Biochemist: A tyrosine on one of the target's helices stands out at this site, with an arginine and two isoleucines nearby. The target is a response regulatory domain-containing protein from Pedobacter antarcticus, and the binder is a nanobody, numbered sequentially rather than by an antibody scheme.

Target: MKSTTTLNIVIVDDNLIYQRIISYSLKQNSYNILFQAENGQDCLDQLRQSVVLPHLIILDLDMPVMNGYDTAIHLKASWPAIKIIAYSSTEDPKAFQKIMANGADHFVSKGNDIQELIRKIAQLIIPEVNENIQNGWRKV

Starting nanobody: QVQLQESGGGLVQAGGSLRLSCVASGRSVSSDIMVWFRQAPGKERKFVAAIEGSRTAYAESVKGRFTISRDNAKNTVHLQMNSLKPEDTAVYYCHSLSFAYDEAYWGKGTQVTVSS

The two are predicted to dock like this:
């Protein structure tokens, strides 16, 4: 039965402490971390070598070598089925429009509690409309 | 079991400084990720800063003004807060995350109030 299917997630962030914080929260929510990358180029290189593709990439925007904006373009060109959540500390008001135009599915601020990221992951991978109509957990 | 106790909060004028401390007891937290969060009245809890080993991370709104540090001999984490603004007014919480023990703990918080 596929009800316990492991959901594979990739973390792309040049700050190792953010990677560790995200990893802890993902494991507490029974998500699998397929791999971690320190920039967009590292992410693309590991994807090209991977035999299993992630369902989702958590993507930082400000990174050396290849930033998240360019990374999203490459991800959508080569692996369009992979979902992307941008996870950024930027306060640039145009960052949201730019990354969403480049193919991100959601944007989450690093300034917020990590539980906001966890909620967005659940909304994206497990659509609310078909599982629990009478469940009080429904989000509008 | 870990208990976290924050101290060093108080009332300060805008532009001033405060130093928060978080003392852990029960076991060493030297291998933990230690995090400061803050929560303003009626708002959601927000990330401020984190430290693991020598590595640090900061919320954009506090970069250049706040410094997280730790003293492993005293099992203590500090948050040096400089150039304080009224929007820094919040309850500040210490939080520990341990991969080694699969544990996470919260302190009870310390109030920081910055008057204009």
């Amino acid at each position: 039965m596929k009800s316990t299917t492991t959901l594979n997630i990739v973390i792309v962030d040049d700050n190792l402490i953010y990677q560790r914080i995200i990893s802890y929260s993902l494991k507490q929510n029974s998500y699998n971390i397929l791999f971690q990358a320190e920039n967009g180029q590292d992410c693309l290189d590991q994807l090209r070598q991977s035999v299993v593709l992630p369902h989702l990439i958590i993507l930082d925007l400000d990174m050396p070598v290849m930033n998240g904006y360019d990374t999203a373009i490459h991800l959508k060109a080569s692996w369009p089925a992979i979902k992307i959540i941008a996870y950024s500390s930027t306060e640039d008001p145009k960052a949201f429009q730019k990354i969403m135009a480049n193919g991100a599915d959601h944007f989450v601020s690093k300034g917020n509690d990590i539980q906001e990221l966890i909620r967005k992951i659940a909304q994206l991978i497990i659509p609310e409309v078909n599982e629990n109509i009478q469940n009080g957990w429904r989000k509008v | 079991q870990v208990q976290l106790q924050e101290s060093g909060g108080g009332l300060v004028q805008a532009g001033g400084s405060l130093r928060l401390s978080c003392v852990a007891s029960g076991r060493s937290v030297s291998s933990d990720i230690m995090v400061w969060f803050r929560q303003a009245p009626g708002k959601e809890r927000k990330f401020v800063a984190a430290i693991e080993g020598s590595r640090t991370a900061y919320a954009e709104s506090v970069k250049g003004r706040f410094t997280i540090s730790r003293d492993n001999a005293k099992n203590t984490v500090h948050l040096q807060m400089n150039s304080l603004k009224p929007e820094d007014t919040a309850v500040y919480y210490c939080h520990s995350l341990s991969f080694a023990y699969d544990e996470a703990y919260w302190g009870k918080g310390t109030q920081v109030t910055v008057s204009s």

Structural biologist: That is the target's Y24, which meets the nanobody's CDR3 loop. Every structure here is modelled, and every binding outcome is a prediction from that model, not a measurement.

Biochemist: In CDR3, F99 rests against the target's R20, S23 and Y24. What does F99L do?

Structural biologist: It is predicted to destabilize the complex greatly. No reliable binding arrangement emerges, perhaps because leucine cannot cover the helix as a broad ring does.

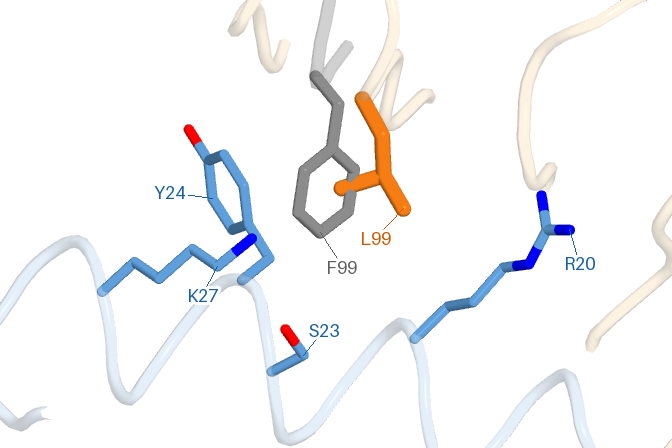
F99L beside target R20, S23, Y24 and K27, with the old side chain gray, the new one orange and target residues blue. Here and below, any dashes link polar atoms that lie close in one sampled model; the text counts only contacts that most of the models share.

Biochemist: In CDR2, E52 touches target I17 and forms a salt bridge with R20. What about E52D?

Structural biologist: Strong destabilization is predicted, and the nanobody's placement becomes uncertain. Aspartate keeps the charge, so its shorter reach may be the difficulty in this background.

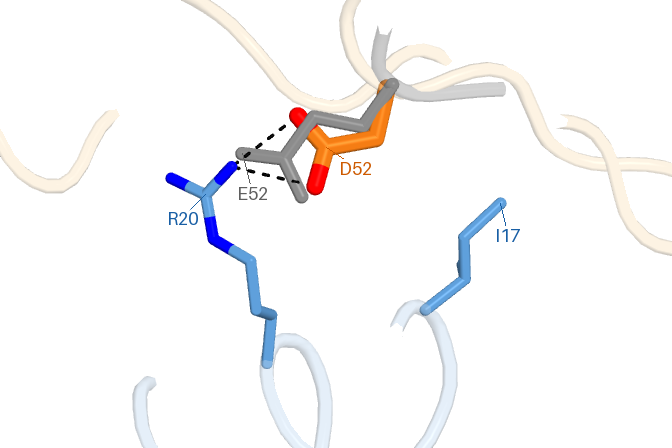
E52D near target I17 and R20.

Biochemist: Nearby, the binder's A50 also contacts target I17. How does A50Q fare?

Structural biologist: It is predicted to destabilize the complex severely. There is no dependable pose to inspect, but glutamine may be too bulky and polar for this hydrophobic spot.

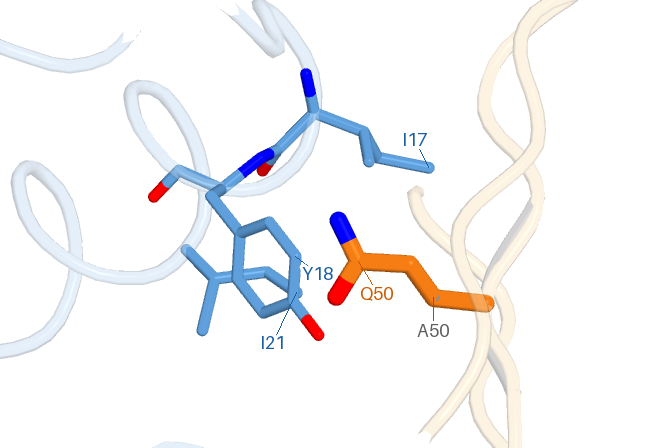
A50Q overlaid on the earlier pose, with target I17, Y18 and I21.

Biochemist: And E52L, replacing the glutamate that meets target I17 and R20?

Structural biologist: The predicted loss of stability is large, with no settled pose. Leucine could suit I17, but it cannot pair with the arginine's charge.

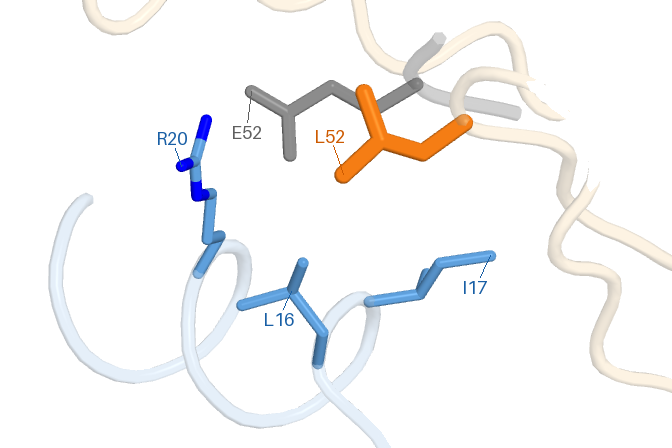
E52L alongside target L16, I17 and R20.

Biochemist: What if F99V replaces the ring lying on target R20, S23 and Y24?

Structural biologist: That is predicted to destabilize the complex sharply, leaving the docking unresolved. Together, leucine and valine suggest that smaller aliphatic groups cannot stand in for the ring.

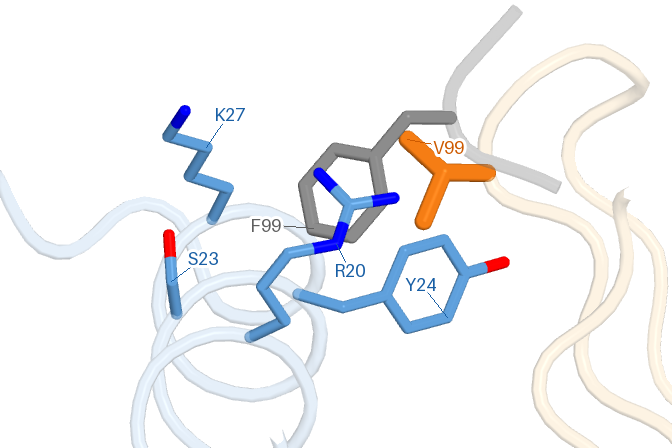
F99V with target R20, S23, Y24 and K27.

Biochemist: A104 in CDR3 sits against target Y24. What happens with A104D?

Structural biologist: This variant is predicted to stabilize the complex and becomes the current lead. D104 stays against Y24 and adds hydrogen bonding, including through the backbone. Tyrosine offers a hydroxyl as well as a ring, which probably rewards a polar partner.

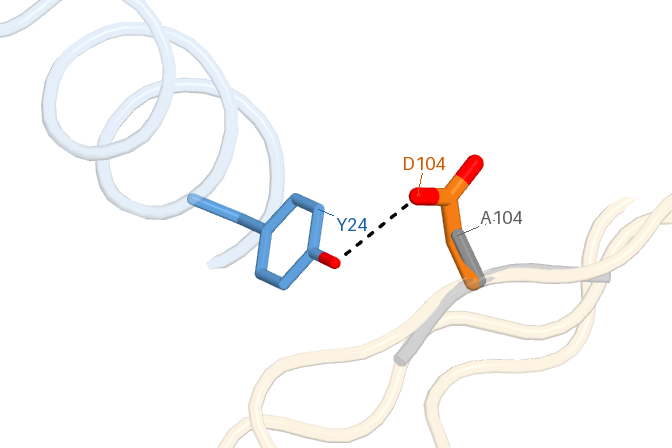
A104D next to target Y24.

Biochemist: In this lead, E52 touches target I17 and R20 and keeps its salt bridge. What does E52D do here?

Structural biologist: It is predicted to destabilize the complex. Aspartate retains the same contacts, salt bridge included, so they do not explain the loss.

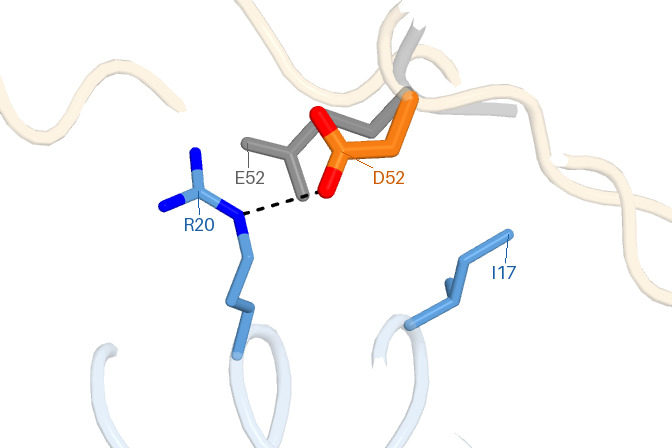
E52D with target I17 and R20.

Biochemist: S98 in CDR3 only grazes target Y24. And S98R?

Structural biologist: A large destabilization is predicted, and the model cannot place the nanobody reliably. Serine's faint contact hardly accounts for that; arginine may disturb the loop's shape.

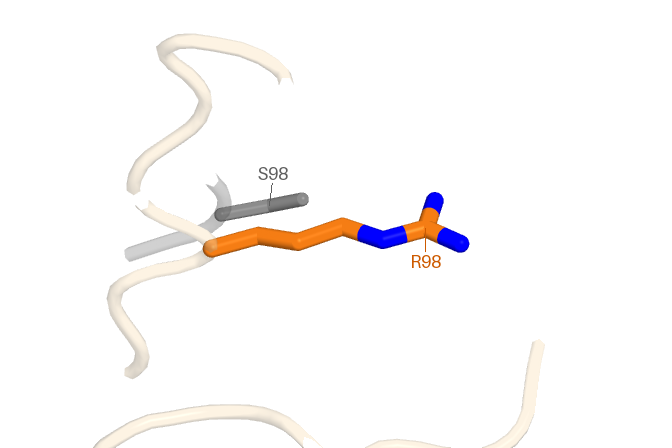
S98R, with no target residue close enough to draw.

Biochemist: Its neighbour L97 leans on target Y24. How does L97I compare?

Structural biologist: It is predicted to stabilize the complex, so it joins A104D in the current lead. I97 touches the same tyrosine. Branching closer to the backbone might improve the fit or steady the loop, though the contacts do not show why.

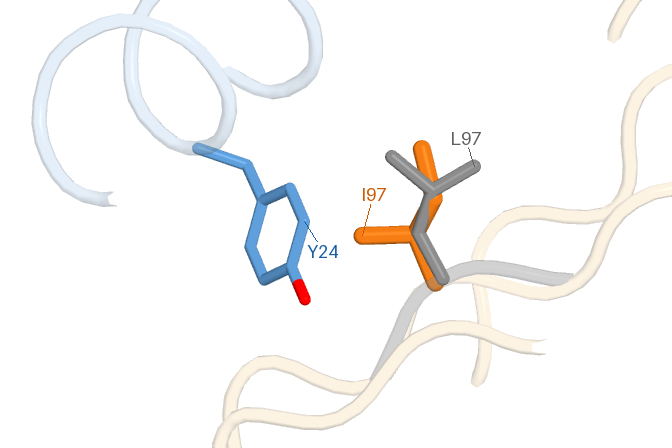
L97I beside target Y24.

Biochemist: R55 in CDR2 contacts target L16 and lies near R20, another positive charge. What about R55K?

Structural biologist: The substitution is predicted to destabilize the complex. Lysine touches both L16 and I17, so the contacts offer no clear reason.

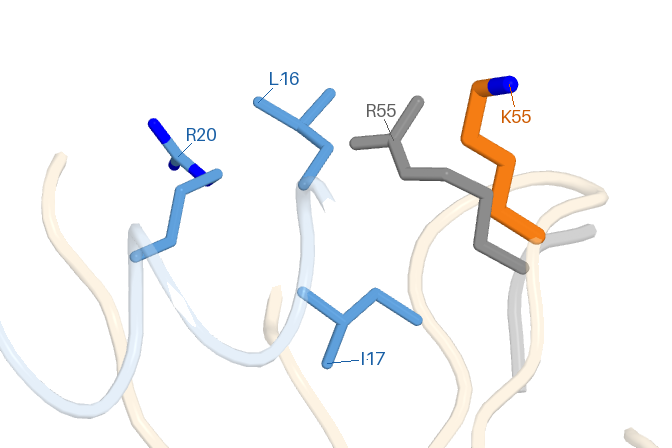
R55K near target L16, I17 and R20.

Biochemist: What does S98N do to the serine that skims target Y24?

Structural biologist: Predicted stability falls. Asparagine also scarcely reaches Y24, while the binder's K46 gains contact with target G111, and its F99 with target S23. Those gains do not explain the decline; the loop may simply favor a small residue here.

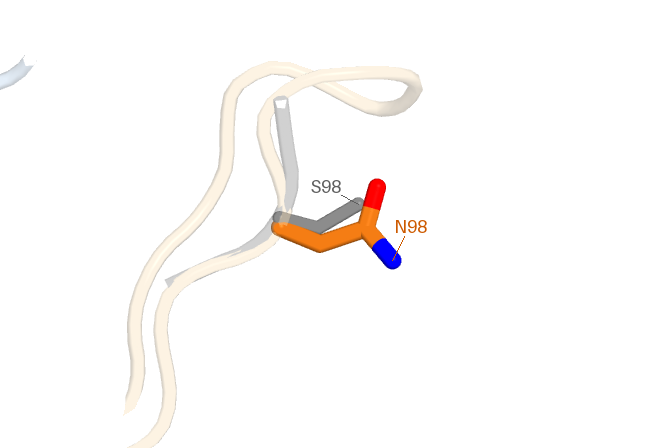
S98N, with no target residue within drawing range.

Biochemist: With I97 in place, the binder's E52 still meets target I17 and pairs with R20. How does E52D fare now?

Structural biologist: Predicted stability is about unchanged, and the current lead keeps glutamate. The contacts persist. The cost of shortening this acid apparently depends on the rest of the binder.

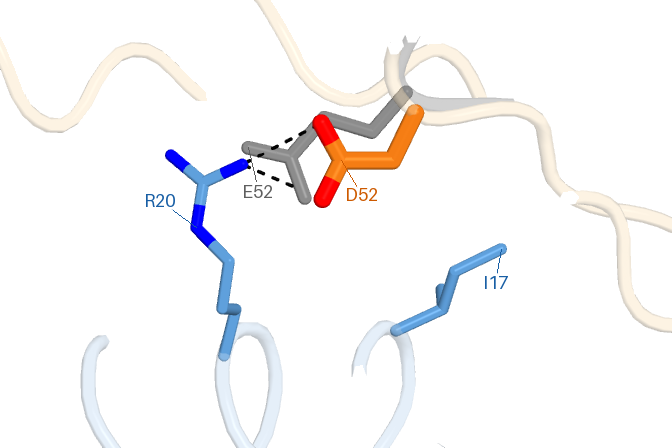
E52D beside target I17 and R20.

Biochemist: And E52W, at that same contact with target I17 and R20?

Structural biologist: It is predicted to destabilize the complex heavily, with no trustworthy pose. Like leucine, tryptophan removes the charge, which suggests that hydrophobic surface cannot replace the salt bridge.

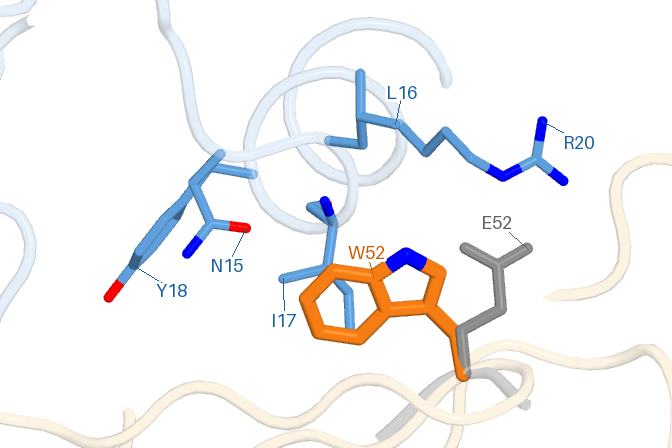
E52W overlaid on the earlier pose, with target N15, L16, I17, Y18 and R20.

Biochemist: A57 in CDR2 touches target Y18. What comes of A57V?

Structural biologist: Valine is predicted to stabilize the complex and is carried into the current lead. It reaches I17 as well as Y18, so its extra methyl groups probably fill space against this hydrophobic patch.

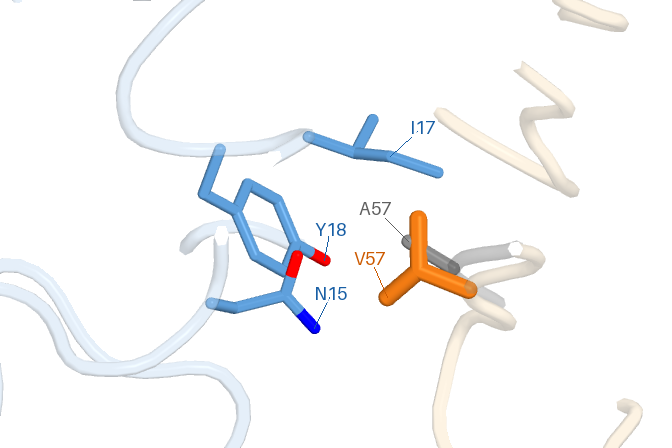
A57V with target N15, I17 and Y18.

Biochemist: The binder's D104 lies against target Y24 and hydrogen-bonds to it. What about D104Y?

Structural biologist: A major destabilization is predicted. The nanobody shifts, and Y104 meets target I114 instead. The binder's I33 trades target R20 for I17, its F37 moves from target D113 to K110 and G111, and its E44 loses a salt bridge with target R119. The larger ring probably cannot reproduce aspartate's hold on Y24.

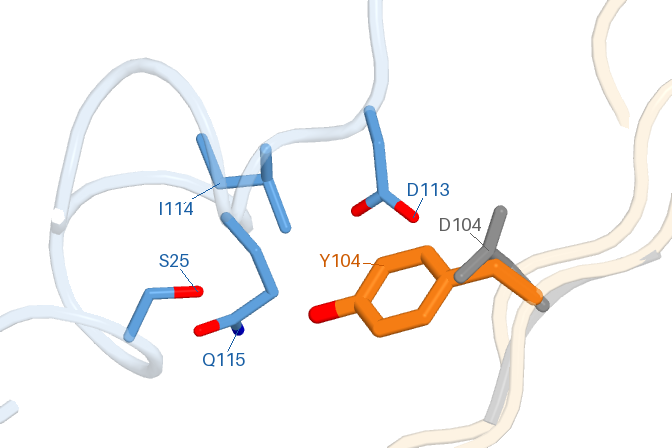
D104Y with the old binder laid onto the new pose, showing target S25, D113, I114 and Q115.

Biochemist: A100 in CDR3 has no consistent target contact. What does A100E do?

Structural biologist: It is predicted to leave stability much the same and is not kept. Glutamate finds no lasting partner either.

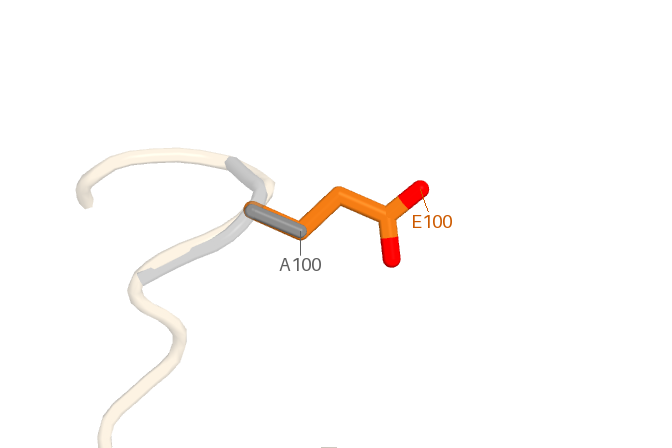
A100E, with no target residue near enough to show.

Biochemist: I33 in CDR1 nestles against target R20 and I21. And I33L?

Structural biologist: This variant is predicted to destabilize the complex. Leucine keeps only I21, while the binder's E52 loses target I17 and its E103 loses a backbone hydrogen bond to target Y24. Isoleucine's shape may help seat the neighbouring loops.

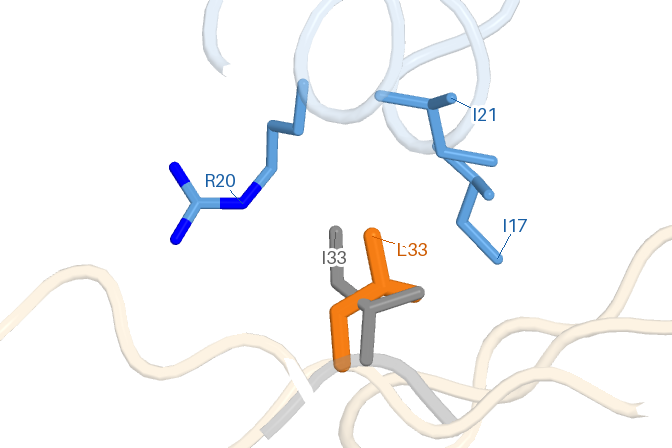
I33L alongside target I17, R20 and I21.

Biochemist: I51 in CDR2 just brushes target I17. How does I51V compare?

Structural biologist: Essentially no change in stability is predicted, so the current lead stands. Valine's contact is equally marginal, which probably makes the missing carbon unimportant.

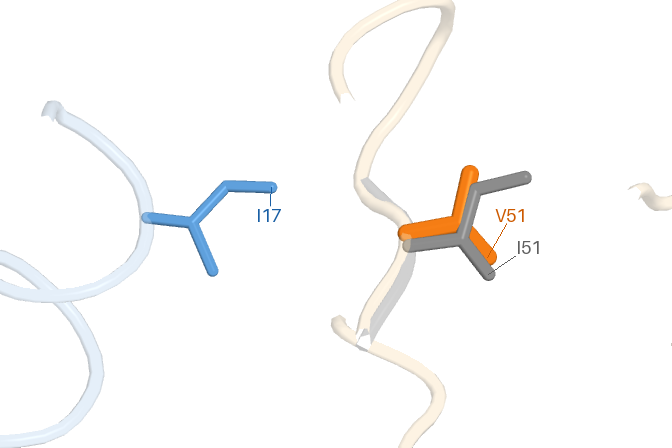
I51V near target I17.

Biochemist: Which design comes out best overall?

Structural biologist: The one combining A57V, L97I and A104D. It is predicted to form a far more stable complex than the starting nanobody, and its interface is modelled with confidence.

Final nanobody: QVQLQESGGGLVQAGGSLRLSCVASGRSVSSDIMVWFRQAPGKERKFVAAIEGSRTVYAESVKGRFTISRDNAKNTVHLQMNSLKPEDTAVYYCHSISFAYDEDYWGKGTQVTVSS

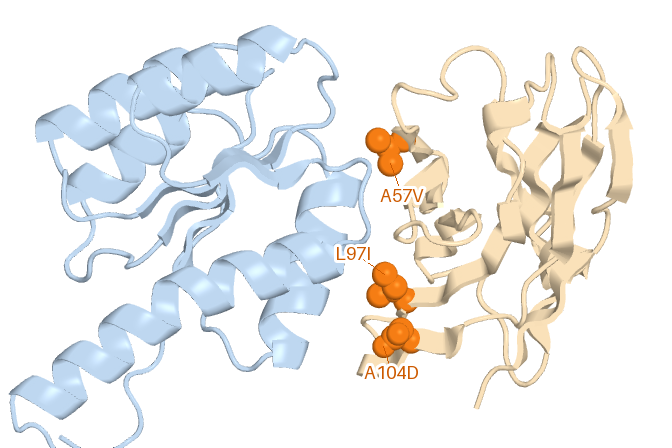
The whole final complex, with the target pale blue, the binder pale orange and the substituted side chains as orange spheres.

Biochemist: So what does this target want from a binder?

Structural biologist: Around target Y24, the predictions favor isoleucine at binder position 97, an aromatic ring at 99 and a compact hydrogen-bonding aspartate at 104. Target R20 suits an acid at 52, most dependably glutamate, and isoleucine at 33. For the target's L16, I17 and Y18, they favor alanine at 50, arginine at 55 and valine at 57. The binder's framework residues E44 to F47 also engage target G111 to D113 and R119, though no variant tests them.

The predictions argue against smaller aliphatic residues at binder position 99, hydrophobic replacements at 52, glutamine at 50 and tyrosine at 104. They also disfavor enlarging S98, despite its minimal contact, and even the conservative substitutions I33L and R55K.